# Designing a minibinder against the transposase RayT

The target was RayT, a REP element-mobilizing transposase from Prosthecobacter, and the sequence used may be only one domain of it. The starting design was a 67-residue minibinder that could not be placed on the target with confidence. All structures and effects on binding described here were computed, not measured.

Target sequence: MPQSLARVVIHTVFSTQGREPVFQNTAFRDELHAYLGGCAKTLDCLPLQIGGVEDHVHLLTTLSRTITIADFVKEVKRVSTAWIQTRGGLFRKFHWQAGYGCFSVSESKVPAVIQYILGQAEHHRQHTFQEELRSILSAHGQAWDERYVWD

Starting design: GVTLEEFAEMAAGLSPEEAKKLFKEMIENGDFSEDEVVVVGNDDDDDEEDKDEMIEPMFEALIFALQ

Predicted complex (target, then binder):
Amino acid sequence: MPQSLARVVIHTVFSTQGREPVFQNTAFRDELHAYLGGCAKTLDCLPLQIGGVEDHVHLLTTLSRTITIADFVKEVKRVSTAWIQTRGGLFRKFHWQAGYGCFSVSESKVPAVIQYILGQAEHHRQHTFQEELRSILSAHGQAWDERYVWD
Amino acid sequence: GVTLEEFAEMAAGLSPEEAKKLFKEMIENGDFSEDEVVVVGNDDDDDEEDKDEMIEPMFEALIFALQ
């Protein structure tokens, strides 16, 4: 890393236990996403965009230089589990699925990831995942071909 | 390890299902650069489905990040 660079951006994904679709209520889902953003901010991991659907969440944040990815996810899960469980009913036994995925995100890609997270529910409802994937992968192949042809 | 851009090159021309299968295999084998992709399962070893349930959301998120 360059000596002057202090900002690392990560995209973290984790799901409900068994992918149970417990977040179908959109008002609660919005409240959960705001709470997760608050959790990240408390850890000095600036929330850039938080989202998700009924069975998983997406957190786009910076990563504080004082915390590991593993500890960030562990603490966010711990605090949000406790908060979710206070909502009572079926949530009393709520747990996240064990594990998580985490990708580094270059600064140039941050706007695209924000738009992806903002469109998450509409994307899953309106489009086939395969159609969008094929378009994206083809665009990457075309970009490489043009670079080698020119100069 | 394999970078995300190198994965995009490897997946160019593959069907979406083939690319998803390749992604899953690379995750399971630990082929990605650990500076770019981290996947952690932290429960007992007799529940393999726990990791698989995150593959699809992760693959979807990765593909959009490569745009």

Each candidate was made by mutating the running best and was then compared with it. Residues belong to the binder unless identified as the target's.

## Phe4, Gln53 and Gln62

With phenylalanine in place of Leu4 and glutamine in place of both Glu53 and Leu62, the candidate was predicted to bind more loosely than the starting design. Neither had a dependable position on the target, so contacts could not explain the difference.

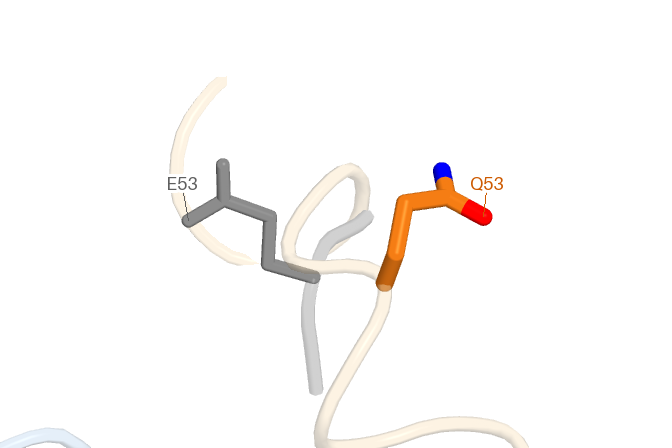
Glutamine in place of Glu53, with the old binder overlaid on the new pose and no target residue near enough to draw; close-ups show old side chains gray, new ones orange and target residues blue. The close-ups each come from a single predicted structure, whose polar contacts are dashed; only those that persist from model to model count as bonds in the text.

## His9 and Arg60

After histidine was put in place of Glu9 and arginine in place of Glu60, predicted affinity was lower. Two helices each lost a negative charge, but docking remained too uncertain to supply a reason.

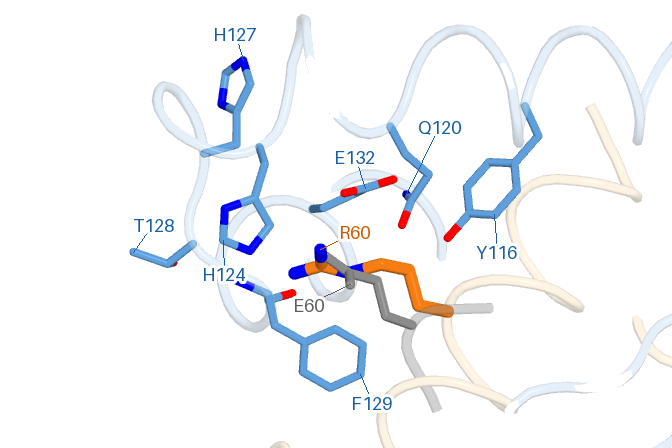
Arginine in place of Glu60, with target Tyr116, Phe129 and Glu132.

## Leu2 and Leu54

Leucine in place of both Val2 and Met54 was predicted to favor binding, and both mutations were carried forward. The binder now had a defined position. Leu54, in the third helix, packed against target Val13 and Tyr100, a hydrophobic patch well suited to its branched side chain. Leu2, in a loop, made no lasting contact. This pointed to Leu54, although neither mutation was tested alone.

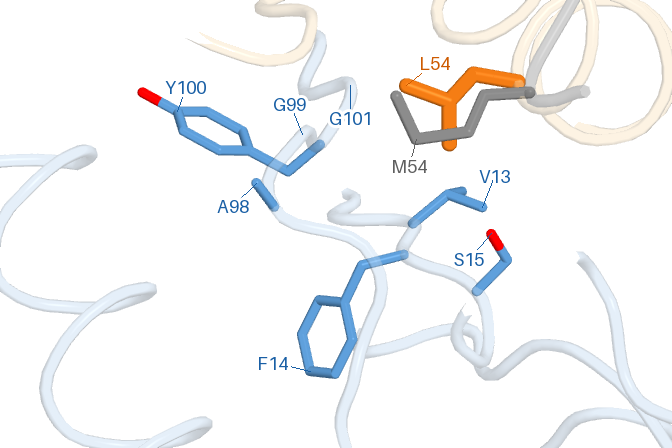
Leucine in place of Met54, with target Val13 and Tyr100.

## Ala36 and Gln38

Alanine in place of Glu36, with glutamine in place of Val38, gave a binder likely to be looser than the running best. Loop residue 36 and strand residue 38 had formed backbone hydrogen bonds with target Ser104 and Cys102, respectively. The candidate could not be placed reliably. Since both new residues could in principle make the same bonds, the contacts left the cause open.

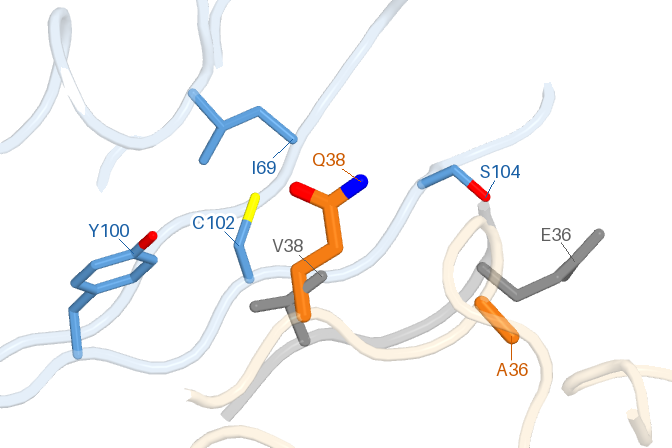
Alanine in place of Glu36 and glutamine in place of Val38, overlaid on the earlier pose with target Cys102 and Ser104.

## Ala36, Gly42, Val62 and Ile64

With alanine in place of Glu36, glycine in place of Asn42, valine in place of Leu62 and isoleucine in place of Phe64, predicted affinity was higher. All four were kept.

Ala36 retained the backbone bond to target Ser104, while Gly42 gave up a marginal contact with target Ala98. In the third helix, Val62 still packed on target Phe103, now joined by Ala65. Ile64 held on to target Tyr116 and Phe129 and gained Ala112, but lost the phenylalanine's reach to target His123, Glu132, Leu133 and Ile136. Smaller hydrophobic side chains may have let the helix seat better, though no single mutation could be credited.

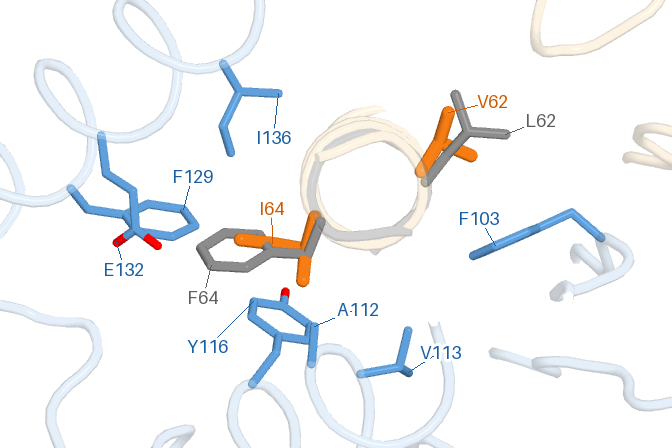
Valine in place of Leu62 and isoleucine in place of Phe64, with target Phe103, Ala112, Tyr116 and Phe129.

## Asn4, Asp5, Ala38 and Ile66

Asparagine in place of Leu4, aspartate in place of Glu5, alanine in place of Val38 and isoleucine in place of Leu66 were together predicted to be strongly unfavorable. The binder docked differently. Position 4 left target Phe103, positions 5 and 66 left target His140, and position 38 traded its backbone bond for glancing contacts elsewhere. A polar asparagine was plausibly a poor substitute for leucine against an aromatic ring.

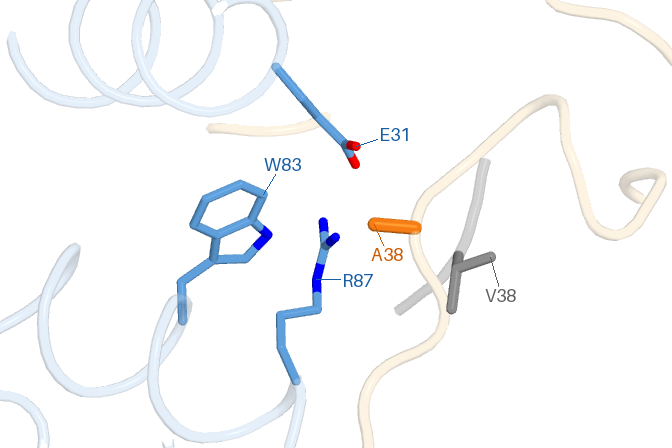
Alanine in place of Val38, with the old binder overlaid on the new pose beside target Glu31, Trp83 and Arg87.

## Gln36 and Glu62

Glutamine in place of Ala36 and glutamate in place of Val62 made the binder likely far looser, with no reliable docking position. Position 36 had bonded to target Ser104 through its backbone, whereas Val62 had used its side chain to cover target Phe103. Burying a charge against that ring seemed the likelier problem.

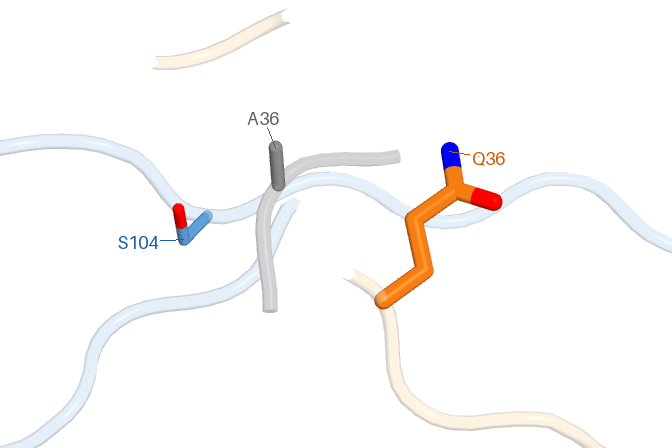
Glutamine in place of Ala36, overlaid on the earlier pose with target Ser104.

## Ile4, Ala14, Ser63 and His67

With isoleucine in place of Leu4, alanine in place of Leu14, serine in place of Ile63 and histidine in place of Gln67, predicted affinity fell sharply. Docking became uncertain. The original residues had met target Phe103, Leu137, Leu133, Ile136 and Lys109. Small, polar serine in particular may have been unable to replace Ile63 against target Leu133 and Ile136.

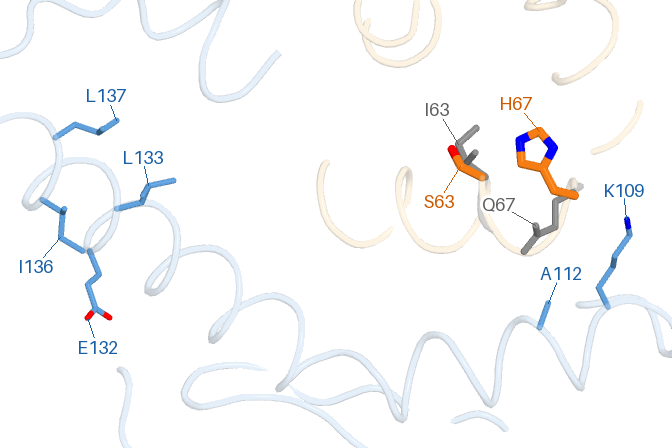
Serine in place of Ile63 and histidine in place of Gln67, with target Lys109, Leu133 and Ile136.

## Arg60, Val61 and Glu67

Arginine in place of Glu60, valine in place of Ala61 and glutamate in place of Gln67 were predicted to be very unfavorable, leaving no clear binding arrangement. Glu60 had hydrogen-bonded to target Tyr116, Ala61 had nestled against target His11, Phe103 and Tyr116, and Gln67 had packed on target Ile136. Reversing the charge at 60 or crowding the space at 61 could each have dislodged the helix.

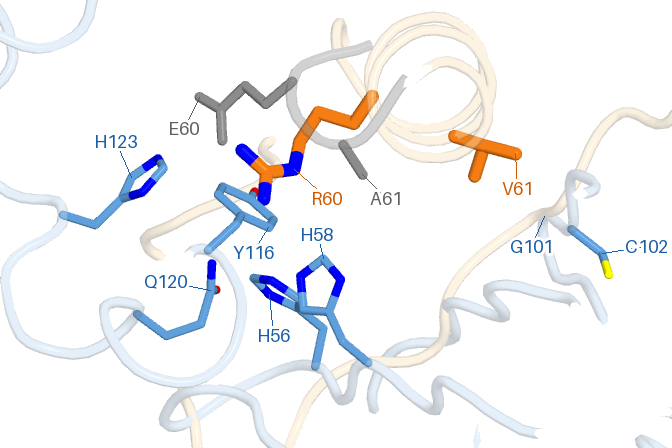
Arginine in place of Glu60 and valine in place of Ala61, overlaid on the earlier pose with target His56, His58 and Tyr116.

## Ala4, Pro38 and Ala53

With alanine in place of both Leu4 and Glu53, and proline in place of Val38, the binder was expected to be far looser. It no longer docked convincingly. The alanines shortened side chains that had rested on target Phe103 and Arg19. Proline lacks an amide hydrogen and probably disrupted the strand's pairing with target Cys102.

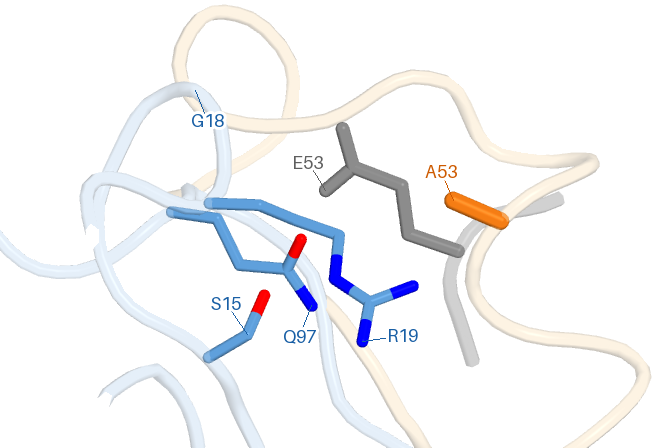
Alanine in place of Glu53, overlaid on the earlier pose with target Ser15, Arg19 and Gln97.

## Glu36, His38, Leu50 and Val64

After glutamate was put in place of Ala36, histidine in place of Val38, leucine in place of Asp50 and valine in place of Ile64, predicted affinity was much lower. The backbone bonds from 36 and 38 disappeared, and His38 bonded to target Arg87 instead. Position 50 left target Gln97, position 64 left target Tyr116 and Phe129, and unchanged Leu54 left target Val13. Such widespread losses could not be traced to one mutation.

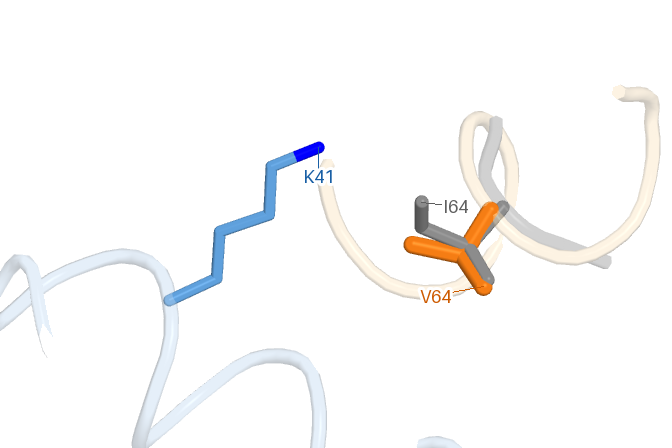
Valine in place of Ile64, with the old binder overlaid on the new pose beside target Lys41.

## Ser35, Gln38 and Ile57

Serine in place of Asp35, glutamine in place of Val38 and isoleucine in place of Pro57 were predicted to favor binding, and this candidate became the running best.

Ser35 preserved the loop's backbone bond to target Ser104. Gln38 kept the pairing with target Cys102 and added a hydrogen bond to target Tyr100, which valine's side chain could not offer. Its earlier appearance in a poorer candidate suggested that context mattered. Ile57 retained target Val13 and His56 and also reached Arg19, and removing proline may have steadied the third helix. These contributions were not separated.

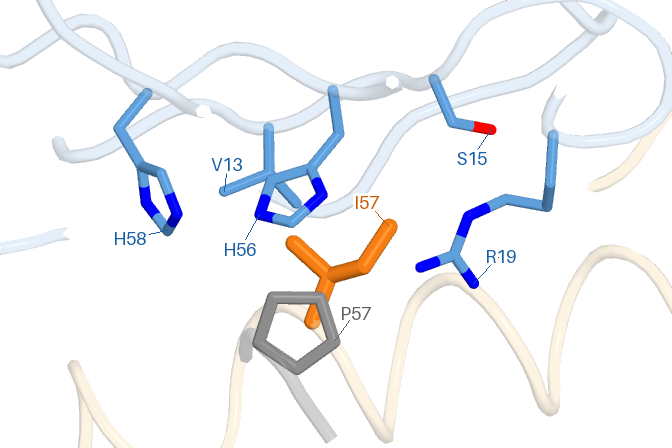
Isoleucine in place of Pro57, with target Val13, Arg19 and His56.

## Asp40, Leu53 and Pro60

With aspartate in place of Val40, leucine in place of Glu53 and proline in place of Glu60, the binder was likely far looser than the running best. Its placement became unreliable. Val40 had paired with and packed on target Tyr100, Glu53 had lain against target Arg19, and Glu60 had bonded to target Tyr116. All three contact sites changed chemistry at once, obscuring the cause.

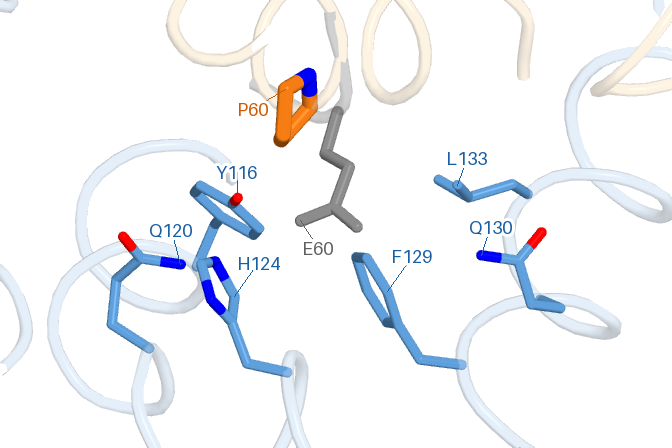
Proline in place of Glu60, overlaid on the earlier pose with target Tyr116 and Phe129.

## Met57, Pro60, Met63 and Tyr64

With methionine in place of both Ile57 and Ile63, proline in place of Glu60 and tyrosine in place of Ile64, predicted affinity was lower. Met57 kept target His56 but exchanged Val13 and Arg19 for Ser15. Pro60 touched target Tyr116 without the hydrogen bond, Met63 left target Leu133, Ile136 and Leu137, and Tyr64 lost target Val113 and Phe129. The compact isoleucines apparently fitted these surfaces better.

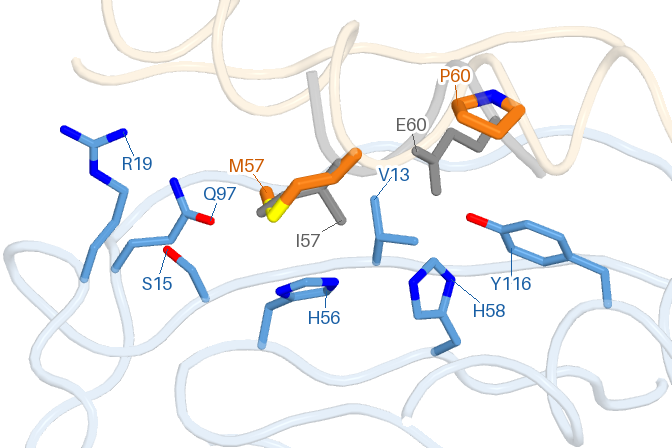
Methionine in place of Ile57 and proline in place of Glu60, with target Val13, Ser15, His56 and Tyr116.

## Leu53 and Pro60

Leucine in place of Glu53 and proline in place of Glu60 were predicted to be strongly unfavorable. Docking was again uncertain, so this pair was damaging even without Asp40. It removed an acid beside target Arg19 and the hydrogen bond to target Tyr116. Pro60 had allowed docking in the previous candidate, so proline was probably not the whole explanation.

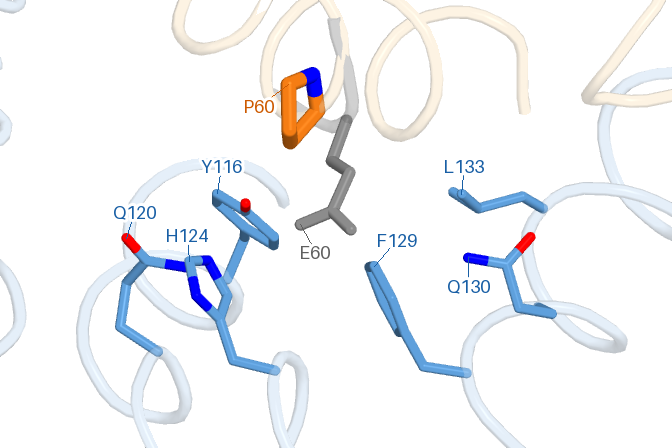
Proline in place of Glu60, overlaid on the earlier pose with target Tyr116, Phe129 and Leu133.

## Asp40 and Leu53

Aspartate in place of Val40 and leucine in place of Glu53 gave a binder expected to be much looser. Both positions kept their partners, target Tyr100 and Arg19, and Asp46 gained contacts with target Gln97 and Ala98. However, the hydrogen bonds from Gln38 to target Tyr100 and from Asp50 to target Gln97 were lost. Chemical mismatch was a plausible cause, with a charge now against an aromatic ring and a hydrocarbon against arginine.

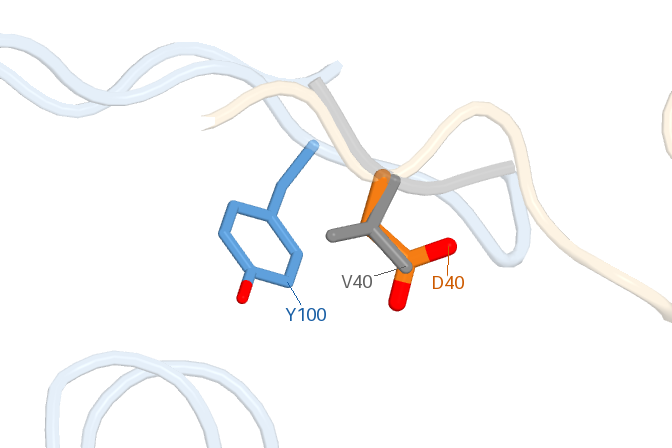
Aspartate in place of Val40, with target Tyr100.

## Lys40, Thr50, Tyr62 and Lys67

After lysine was put in place of both Val40 and Gln67, threonine in place of Asp50 and tyrosine in place of Val62, predicted affinity dropped steeply. The binder shifted, and these positions lost target Tyr100, Lys109, Ile136, Gln97 and Phe103. Tyr62 only grazed target Tyr35. Its bulk, or new positive charge near target Lys109, may have disfavored the original arrangement.

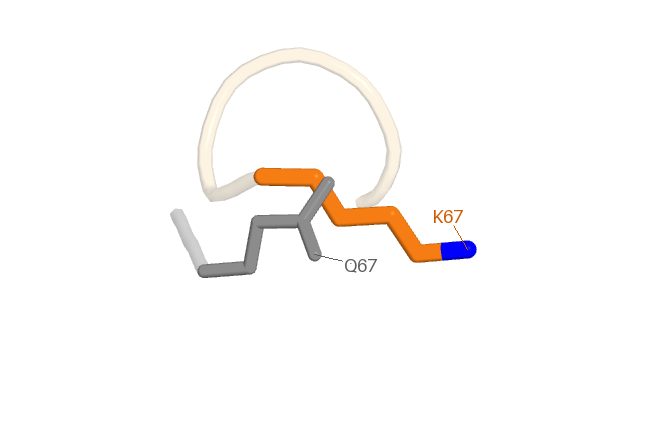
Lysine in place of Gln67, with the old binder overlaid on the new pose and no target residue near enough to draw.

## Ala33, Asp40 and Leu41

Alanine in place of Ser33, aspartate in place of Val40 and leucine in place of Gly41 were predicted to be unfavorable. Position 33 stayed clear of the target, and Leu41 merely brushed target Gly99. Asp40 kept its contacts with target Tyr100, and Glu49 gained a salt bridge to target Arg19. Yet Gln38 and Asp50 again lost their hydrogen bonds, suggesting that Asp40 disturbed its surroundings.

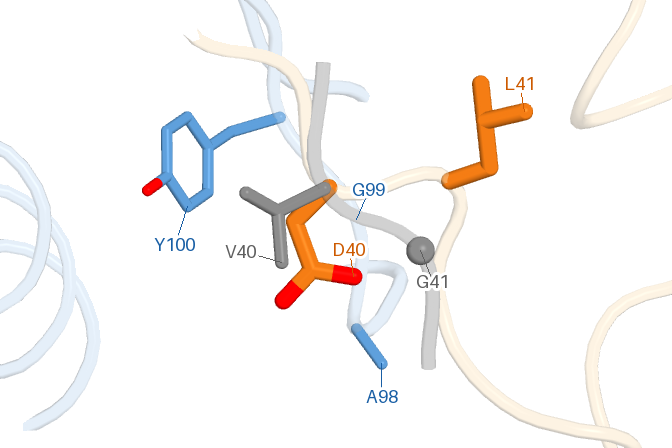
Aspartate in place of Val40 and leucine in place of Gly41, with target Ala98, Gly99 and Tyr100.

## Ala37, Ile40, Asp60 and Tyr66

With alanine in place of Val37, isoleucine in place of Val40, aspartate in place of Glu60 and tyrosine in place of Leu66, the binder was likely far looser. It could not be positioned with confidence. The old residues had touched target Cys102, Phe103, Tyr100, Tyr116, Phe129 and His140. Aspartate kept the charge at 60 but may have been too short to reach target Tyr116, although the other mutations could also have been responsible.

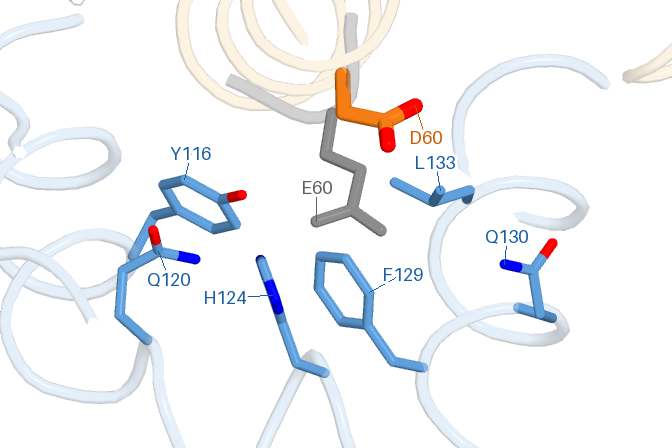
Aspartate in place of Glu60, overlaid on the earlier pose with target Tyr116 and Phe129.

## The resulting design

The best design overall was the candidate that introduced Ser35, Gln38 and Ile57, on top of Leu2, Ala36, Gly42, Leu54, Val62 and Ile64. It was predicted to bind far better than the starting design, with a confidently modelled interface.

Final sequence: GLTLEEFAEMAAGLSPEEAKKLFKEMIENGDFSESAVQVVGGDDDDDEEDKDELIEIMFEAVIIALQ

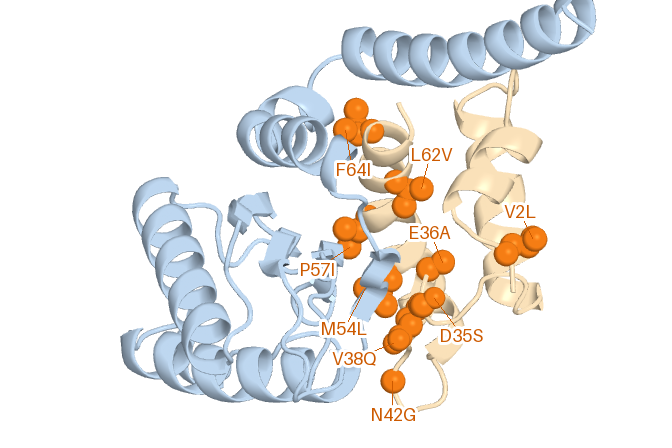
The final complex, with the target pale blue, the binder pale orange and side chains that differ from the start as orange spheres.

## What RayT wants from a binder

The predictions favored a strand and its preceding loop making backbone bonds to target Tyr100, Cys102 and Ser104. Here the best design had small residues at 35 and 36, a hydrogen-bonding glutamine at 38 and a hydrophobic valine at 40.

They also favored aliphatic side chains along the third helix: Leu54 and Ile57 on target Val13, a small Ala61 and Val62 on target Phe103, Ile63 on target Leu133, Ile136 and Leu137, and Ile64 on target Tyr116 and Phe129. Leu4 added cover over target Phe103. The preferred acids were Asp50 at target Gln97, Glu53 beside target Arg19 and Glu60 at target Tyr116.

The predictions argued against charge at 40 or 62, polar residues at 4 or 63, proline at 38 or 60, aromatic bulk at 62 or 64, and replacing Glu53 or Glu60. Because mutations always came in groups, these preferences for individual positions remained inferences.